The target was a DUF1541 domain-containing protein from Actinomycetes, possibly represented here by a single domain. Its binding site combined loops and short stretches of strand, with methionines lying among small residues and aspartates.

Target sequence: MDHPADGGPVPEGMTEATDPTYPIGTEVTLTADHMAGMDGAAATIAGAYDTYTYAVDYTPTTGGDPITDHRWVVQEELADAGDGRLPDGTEVTLAAAHMEGMDGARATIVSSTEETVYVVDVEAGGMTMTNHKWVVESEIQPAP

Starting antibody Fv: VH: QVQLQESGPGLVKPSQTLSLTCSFSGFSLNHIMDLVGWIRQPSGKGLEWLAYIYTNGFIVYNPSLKSRLTISKDTSKNQVSLKITSVTAADTAVYFCARSDSEYLDYWGQGTLVTVSS VL: DIQMTQSTSSLSASVGDRVTITCRASQRIKKYLAWYQQKPGKAVKLLIYYADKLQSGVPSRFSGSGSGTDYTLTISSLQQEDFATYFCQQHKGFLNTFGQGTKLEIK

HC and LC mark the antibody's heavy and light chain residues, numbered sequentially along each chain rather than by an antibody scheme. All structures and outcomes were computed from predictions of the interface, not measured. Each variant was made from, and compared with, the best design so far, called the parent.

## Variant 1: HC I32F + HC Y61H

HC I32F + HC Y61H was predicted to diminish binding. In the parent, HC I32 in CDR-H1 rested against target M35 and M99, and HC Y61 in CDR-H2 against target M127. The variant could not be placed reliably, so its contacts were unknown, and neither change could be singled out.

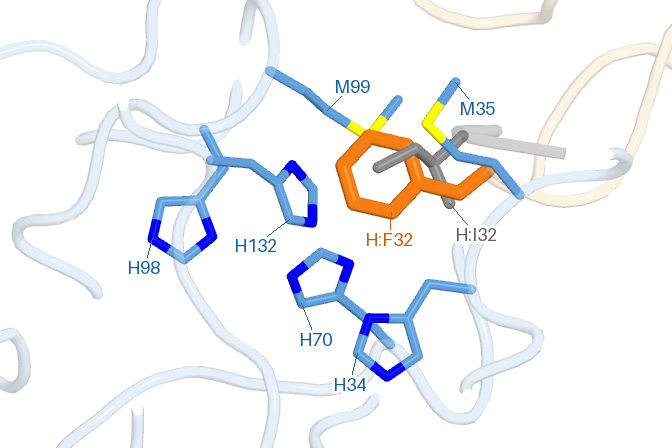
HC I32F near target M35 and M99, with the old side chain gray, the new one orange and target residues blue. Dashes in these pictures mark polar contacts in a single prediction; the text counts only contacts that most of the models share.

## Variant 2: HC N30F

The modelled interface held steady with HC N30F, and the parent was kept. This CDR-H1 position traded packing against target I67 for a glancing contact with M99, suggesting that the asparagine contributed little.

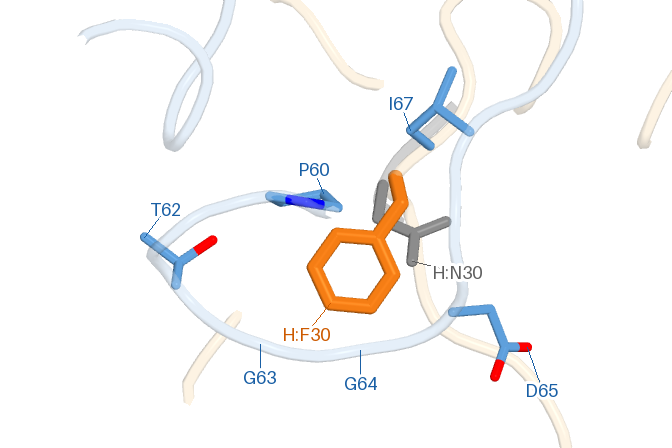
HC N30F with target G63, G64, D65 and I67.

## Variant 3: HC I59R

HC I59R was predicted to be neutral and was not kept. The CDR-H2 side chain shifted from target H3 to D2, and HC K73 gained a backbone hydrogen bond to D2. Rearranging contacts at the target's N-terminus apparently offered no net advantage.

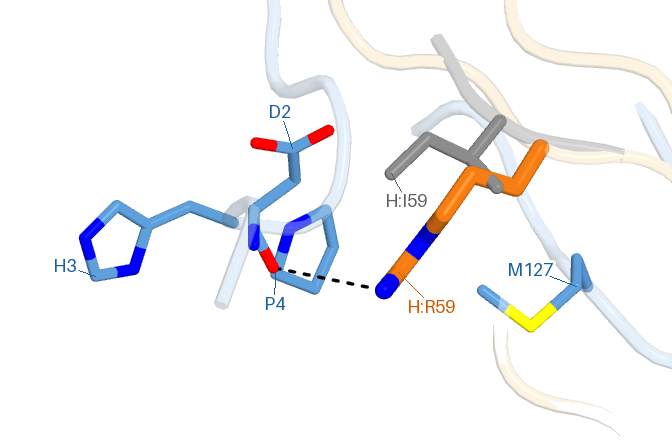
HC I59R beside target D2, H3 and P4.

## Variant 4: HC I32F + LC G93H

With HC I32F + LC G93H, the modelled interface deteriorated. LC G93 in CDR-L3 had formed a backbone-to-backbone hydrogen bond with target D39, but the variant gave no dependable binding geometry. Both variants containing HC I32F fared poorly, hinting that phenylalanine fitted badly against target M35 and M99, although it was never tested alone.

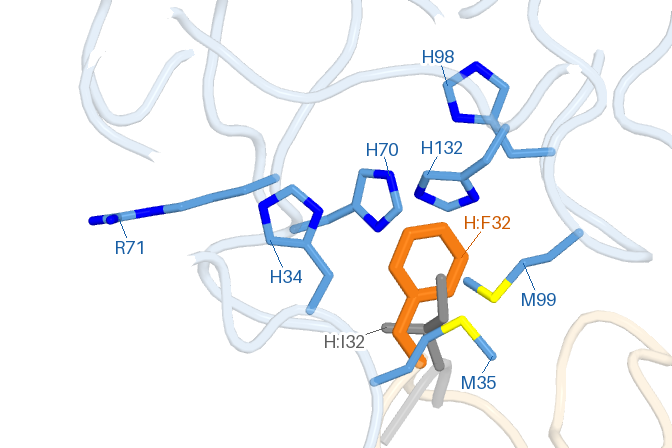
HC I32F among target H34, M35, H70 and M99.

## Variant 5: HC E103K + LC N96F

HC E103K + LC N96F was predicted to boost binding greatly and became the parent. In CDR-H3, the glutamate had packed against target A36; lysine kept that contact and added a salt bridge to target D33, plausibly replacing repulsion with attraction. In CDR-L3, the asparagine had lacked a stable contact, whereas phenylalanine covered target A36 and G37, small residues that let a ring approach the backbone.

Elsewhere, HC F58 gained target M127 and T128, and HC K66 hydrogen-bonded to the target G125 backbone, while HC M33 and HC Y54 lost packing. This comparison could not divide the credit between the changes.

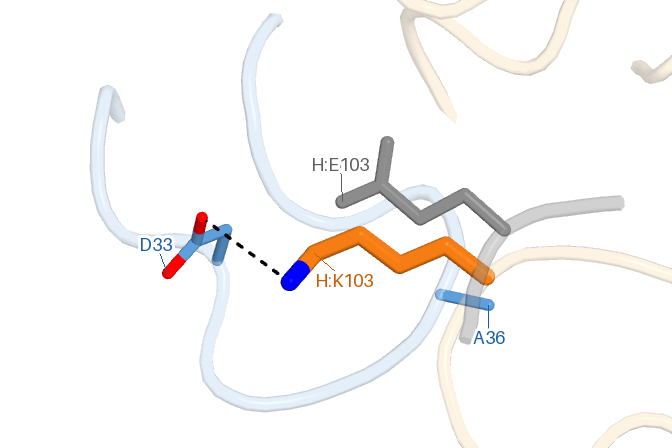
HC E103K with target D33 and A36.

## Variant 6: HC V60S + HC S102I

The pair HC V60S + HC S102I was predicted to be strongly deleterious. HC V60 in CDR-H2 had touched target A124, while HC S102 in CDR-H3 had no consistent partner. Lost hydrophobic packing or a disturbed loop could have been responsible, but without a trustworthy model of the complex the cause remained open.

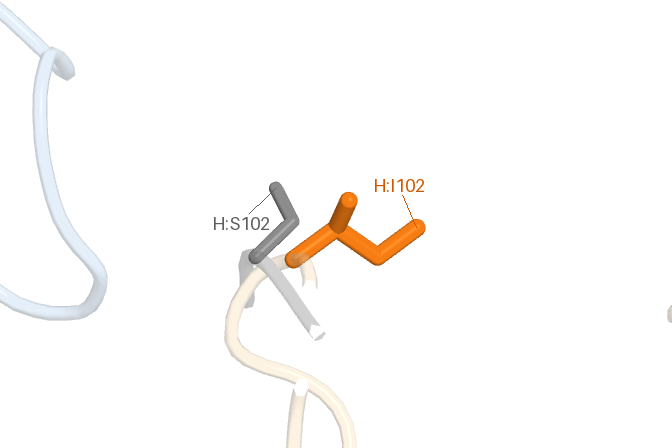
HC S102I, with the variant overlaid on the parent's pose and no target residue close enough to draw.

## Variant 7: LC K92F

LC K92F improved the modelled interface and was carried forward. The CDR-L3 lysine had lain against target D39 without forming a salt bridge. Phenylalanine preserved that contact and extended it to G40, probably because a flat ring suited the exposed backbone at a glycine. The hydrogen bond from HC K66 to target G125 was lost.

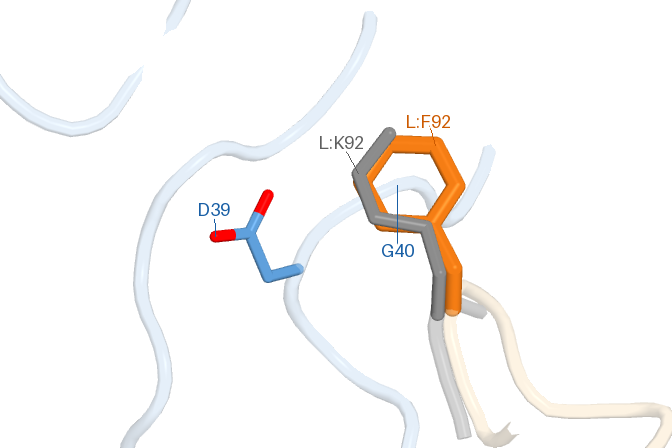
LC K92F beside target D39 and G40.

## Variant 8: HC K103D

HC K103D was predicted to diminish binding. Lysine had packed against target D33, M35 and A36, engaging D33 through both a salt bridge and a hydrogen bond to its backbone. Aspartate retained only A36 and found a hydrogen bond to the target G37 backbone. LC F96 also lost its packing, although CDR-H1 gained some. A short, acidic side chain seemed poorly matched to the nearby target aspartate.

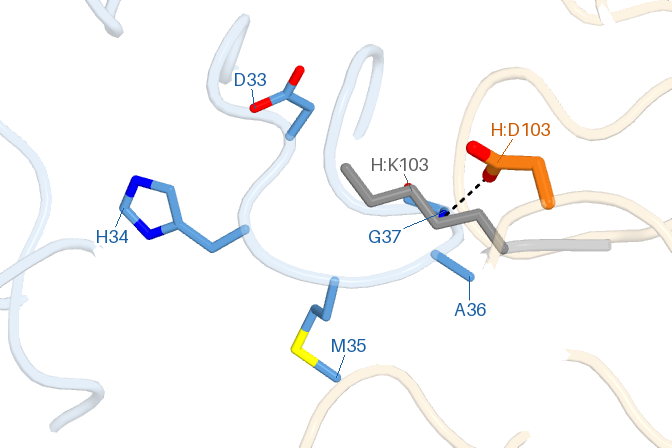
HC K103D with target D33, M35, A36 and G37.

## Variant 9: HC L35Y + LC F96N

HC L35Y + LC F96N left the modelled interface about as good as before, so the parent stayed. Either residue at HC 35 in CDR-H1 merely grazed target A36. Restoring LC N96 removed packing on target A36 and G37, and HC K103 lost its salt bridge and its contact with target M35, while HC I59 gained target M127. LC F96 thus appeared dispensable, unless the tyrosine compensated indirectly.

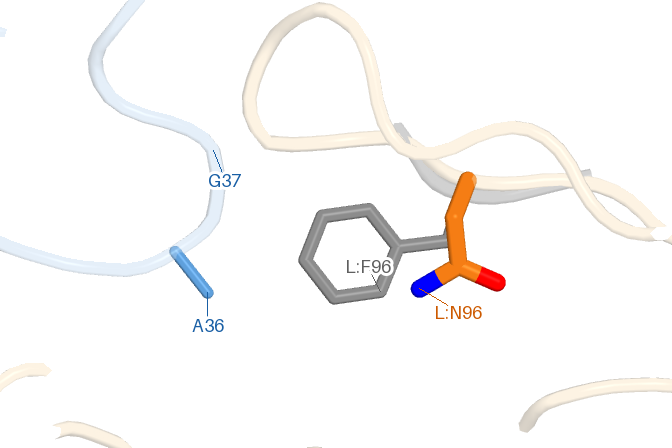
LC F96N near target A36 and G37.

## Variant 10: HC M33D + LC H91F

Together, HC M33D + LC H91F were predicted to be beneficial, and both entered the parent. HC M33 in CDR-H1 had no persistent contact by this stage; aspartate packed against target M35 and hydrogen-bonded to the A36 backbone. LC 91 in CDR-L3 stayed peripheral, brushing target G37 and D39 as histidine and only G37 as phenylalanine.

HC H31 and HC I32 picked up target I67 and M99, respectively, while the HC K103 salt bridge and the contact between LC L95 and target G125 disappeared. Neither change was tested separately.

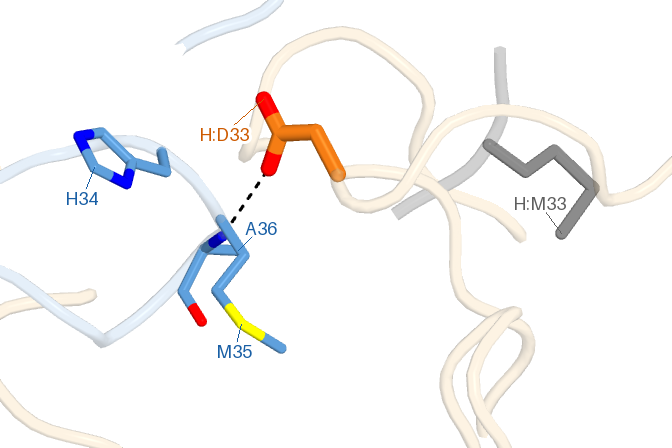
HC M33D near target H34, M35 and A36, with the old binder overlaid on the new pose.

## Variant 11: HC D33V

HC D33V was predicted to be neutral, and aspartate was retained. Valine gave up both the packing on target M35 and the hydrogen bond to A36. Those contacts therefore seemed unlikely to explain the preceding gain, which might instead have come from removing the methionine or from LC H91F.

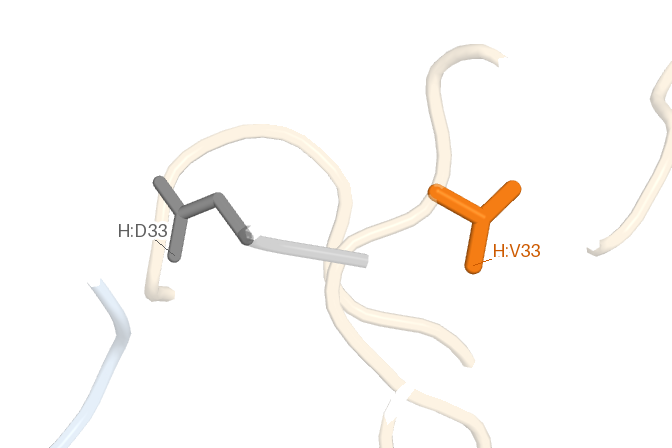
HC D33V, with the old binder overlaid on the new pose and no target residue near enough to show.

## Variant 12: HC G57S

Predicted binding was essentially unchanged by HC G57S, which was not adopted. The CDR-H2 glycine had skimmed target A5, whereas serine hydrogen-bonded to the target H3 backbone. As with HC I59R, a new bond to the N-terminus brought no evident benefit.

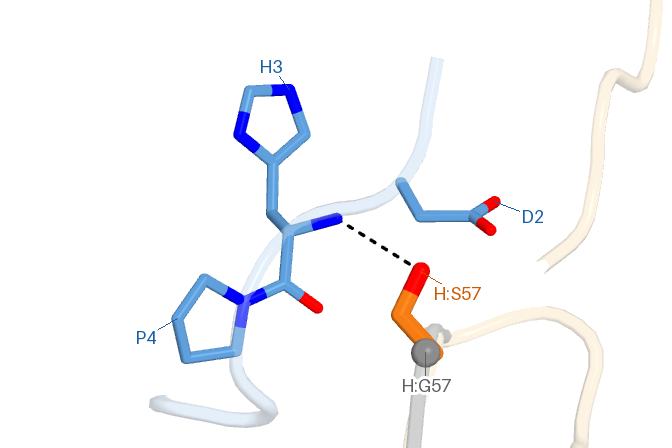
HC G57S alongside target D2, H3 and P4.

## Variant 13: HC T55A

The modelled interface improved with HC T55A, making this the parent. The CDR-H2 threonine had pressed against target M99; alanine scarcely reached it, and neighbouring HC N56 took up the contact. Trimming a branched side chain may have let the loop settle more comfortably around the methionine.

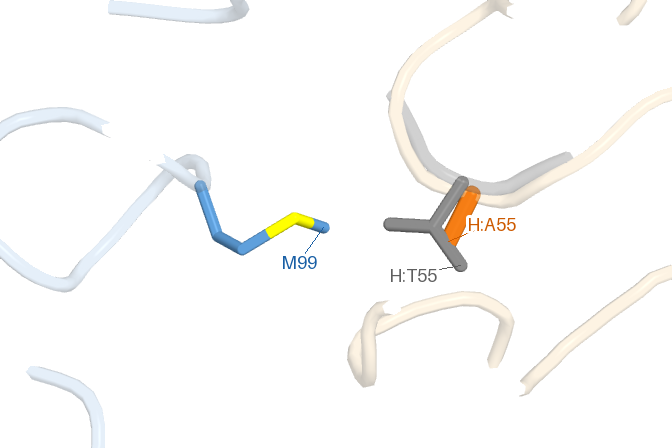
HC T55A next to target M99.

## Variant 14: LC F96R

LC F96R was predicted to diminish binding sharply. Where the ring had covered target A36 and G37, arginine made only marginal contact with A36. LC G93 lost its backbone hydrogen bond to target G37 and HC V60 lost target A124, although HC N30 gained a bond to the target D65 backbone. Since asparagine had been tolerated in variant 9, the likelier problem was a long, charged side chain without an acidic partner, rather than the missing ring.

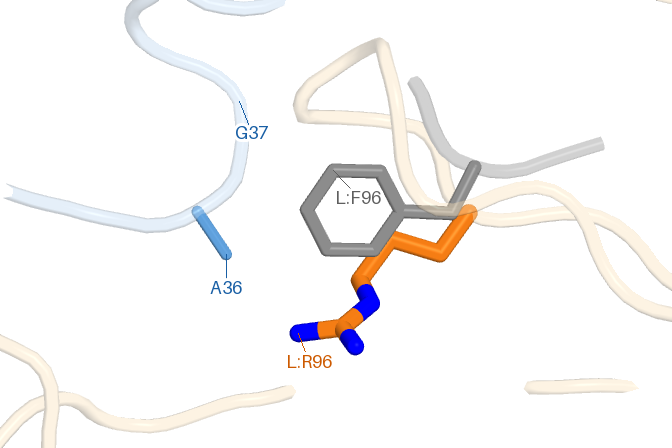
LC F96R with target A36 and G37.

## Variant 15: HC F58Y

After HC F58Y, the modelled interface deteriorated. Phenylalanine in CDR-H2 had lain across target A124, M127, T128 and M129. Tyrosine kept the methionines but left A124 and T128 for target A5, M35 and H132, hydrogen-bonding to the last. HC V60 also slipped from target A124 to G126 and M127. Accommodating the hydroxyl may have disrupted hydrophobic packing worth more than the new bond.

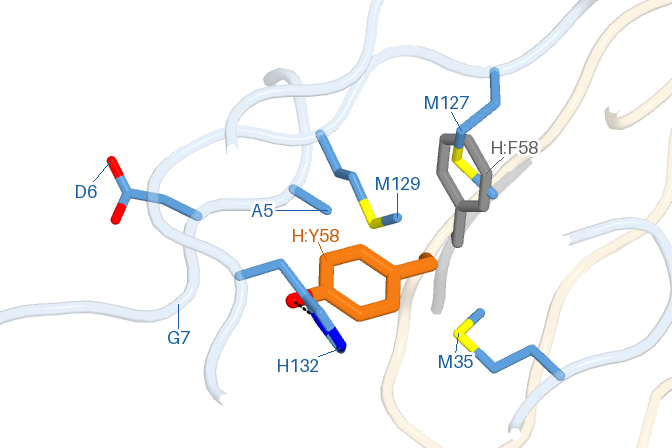
HC F58Y among target A5, M35, M127, M129 and H132.

## Variant 16: HC K103D

Tried in the updated parent, HC K103D was again predicted to be deleterious. Aspartate kept target A36 but lost the packing and backbone hydrogen bond to target D33. Lysine had no salt bridge in this parent, suggesting that its reach and ability to donate a hydrogen bond mattered alongside charge.

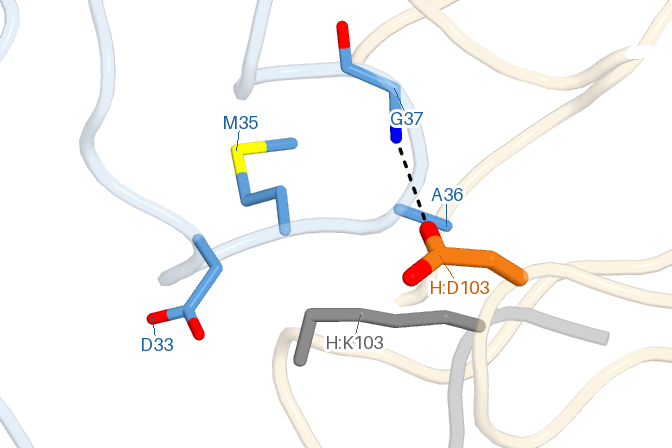
HC K103D beside target D33, M35, A36 and G37.

## The final design and the target's preferences

Variant 13 was the best overall, carrying HC M33D + HC T55A + HC E103K + LC H91F + LC K92F + LC N96F. Its interface was confidently modelled and predicted to be far better than the starting one.

Final sequence: VH: QVQLQESGPGLVKPSQTLSLTCSFSGFSLNHIDDLVGWIRQPSGKGLEWLAYIYANGFIVYNPSLKSRLTISKDTSKNQVSLKITSVTAADTAVYFCARSDSKYLDYWGQGTLVTVSS VL: DIQMTQSTSSLSASVGDRVTITCRASQRIKKYLAWYQQKPGKAVKLLIYYADKLQSGVPSRFSGSGSGTDYTLTISSLQQEDFATYFCQQFFGFLFTFGQGTKLEIK

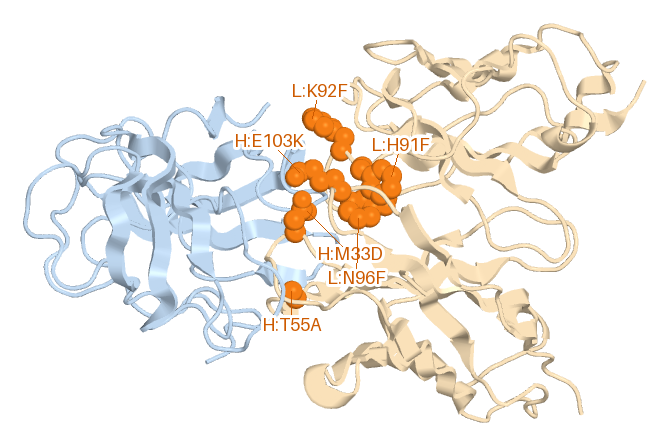
The final complex, with the target pale blue, the binder pale orange and side chains that differ from the start as orange spheres.

The predictions favored a binder that gripped the target from D33 to A41 while covering the patch from V122 to M129. Along the first stretch, they preferred lysine at HC 103, facing target D33, and an aromatic ring at LC 92, over target D39 and G40. LC G93 and LC F94 supplied backbone hydrogen bonds, LC K30 and LC Y32 held target D39, and HC Y54 engaged target M35 and A36. Hydrophobic LC F94, HC F58 and HC V60 covered the second patch. Near target M99, the models favored a small residue at HC 55, with isoleucine retained at HC 32.

The predictions argued against an acid at HC 103, arginine at LC 96 and tyrosine at HC 58. Evidence against HC I32F, HC V60S and their accompanying changes came only from pairs. HC 30, 33, 57 and 59 tolerated substitution, and extra hydrogen bonds alone did not reliably improve the modelled interface.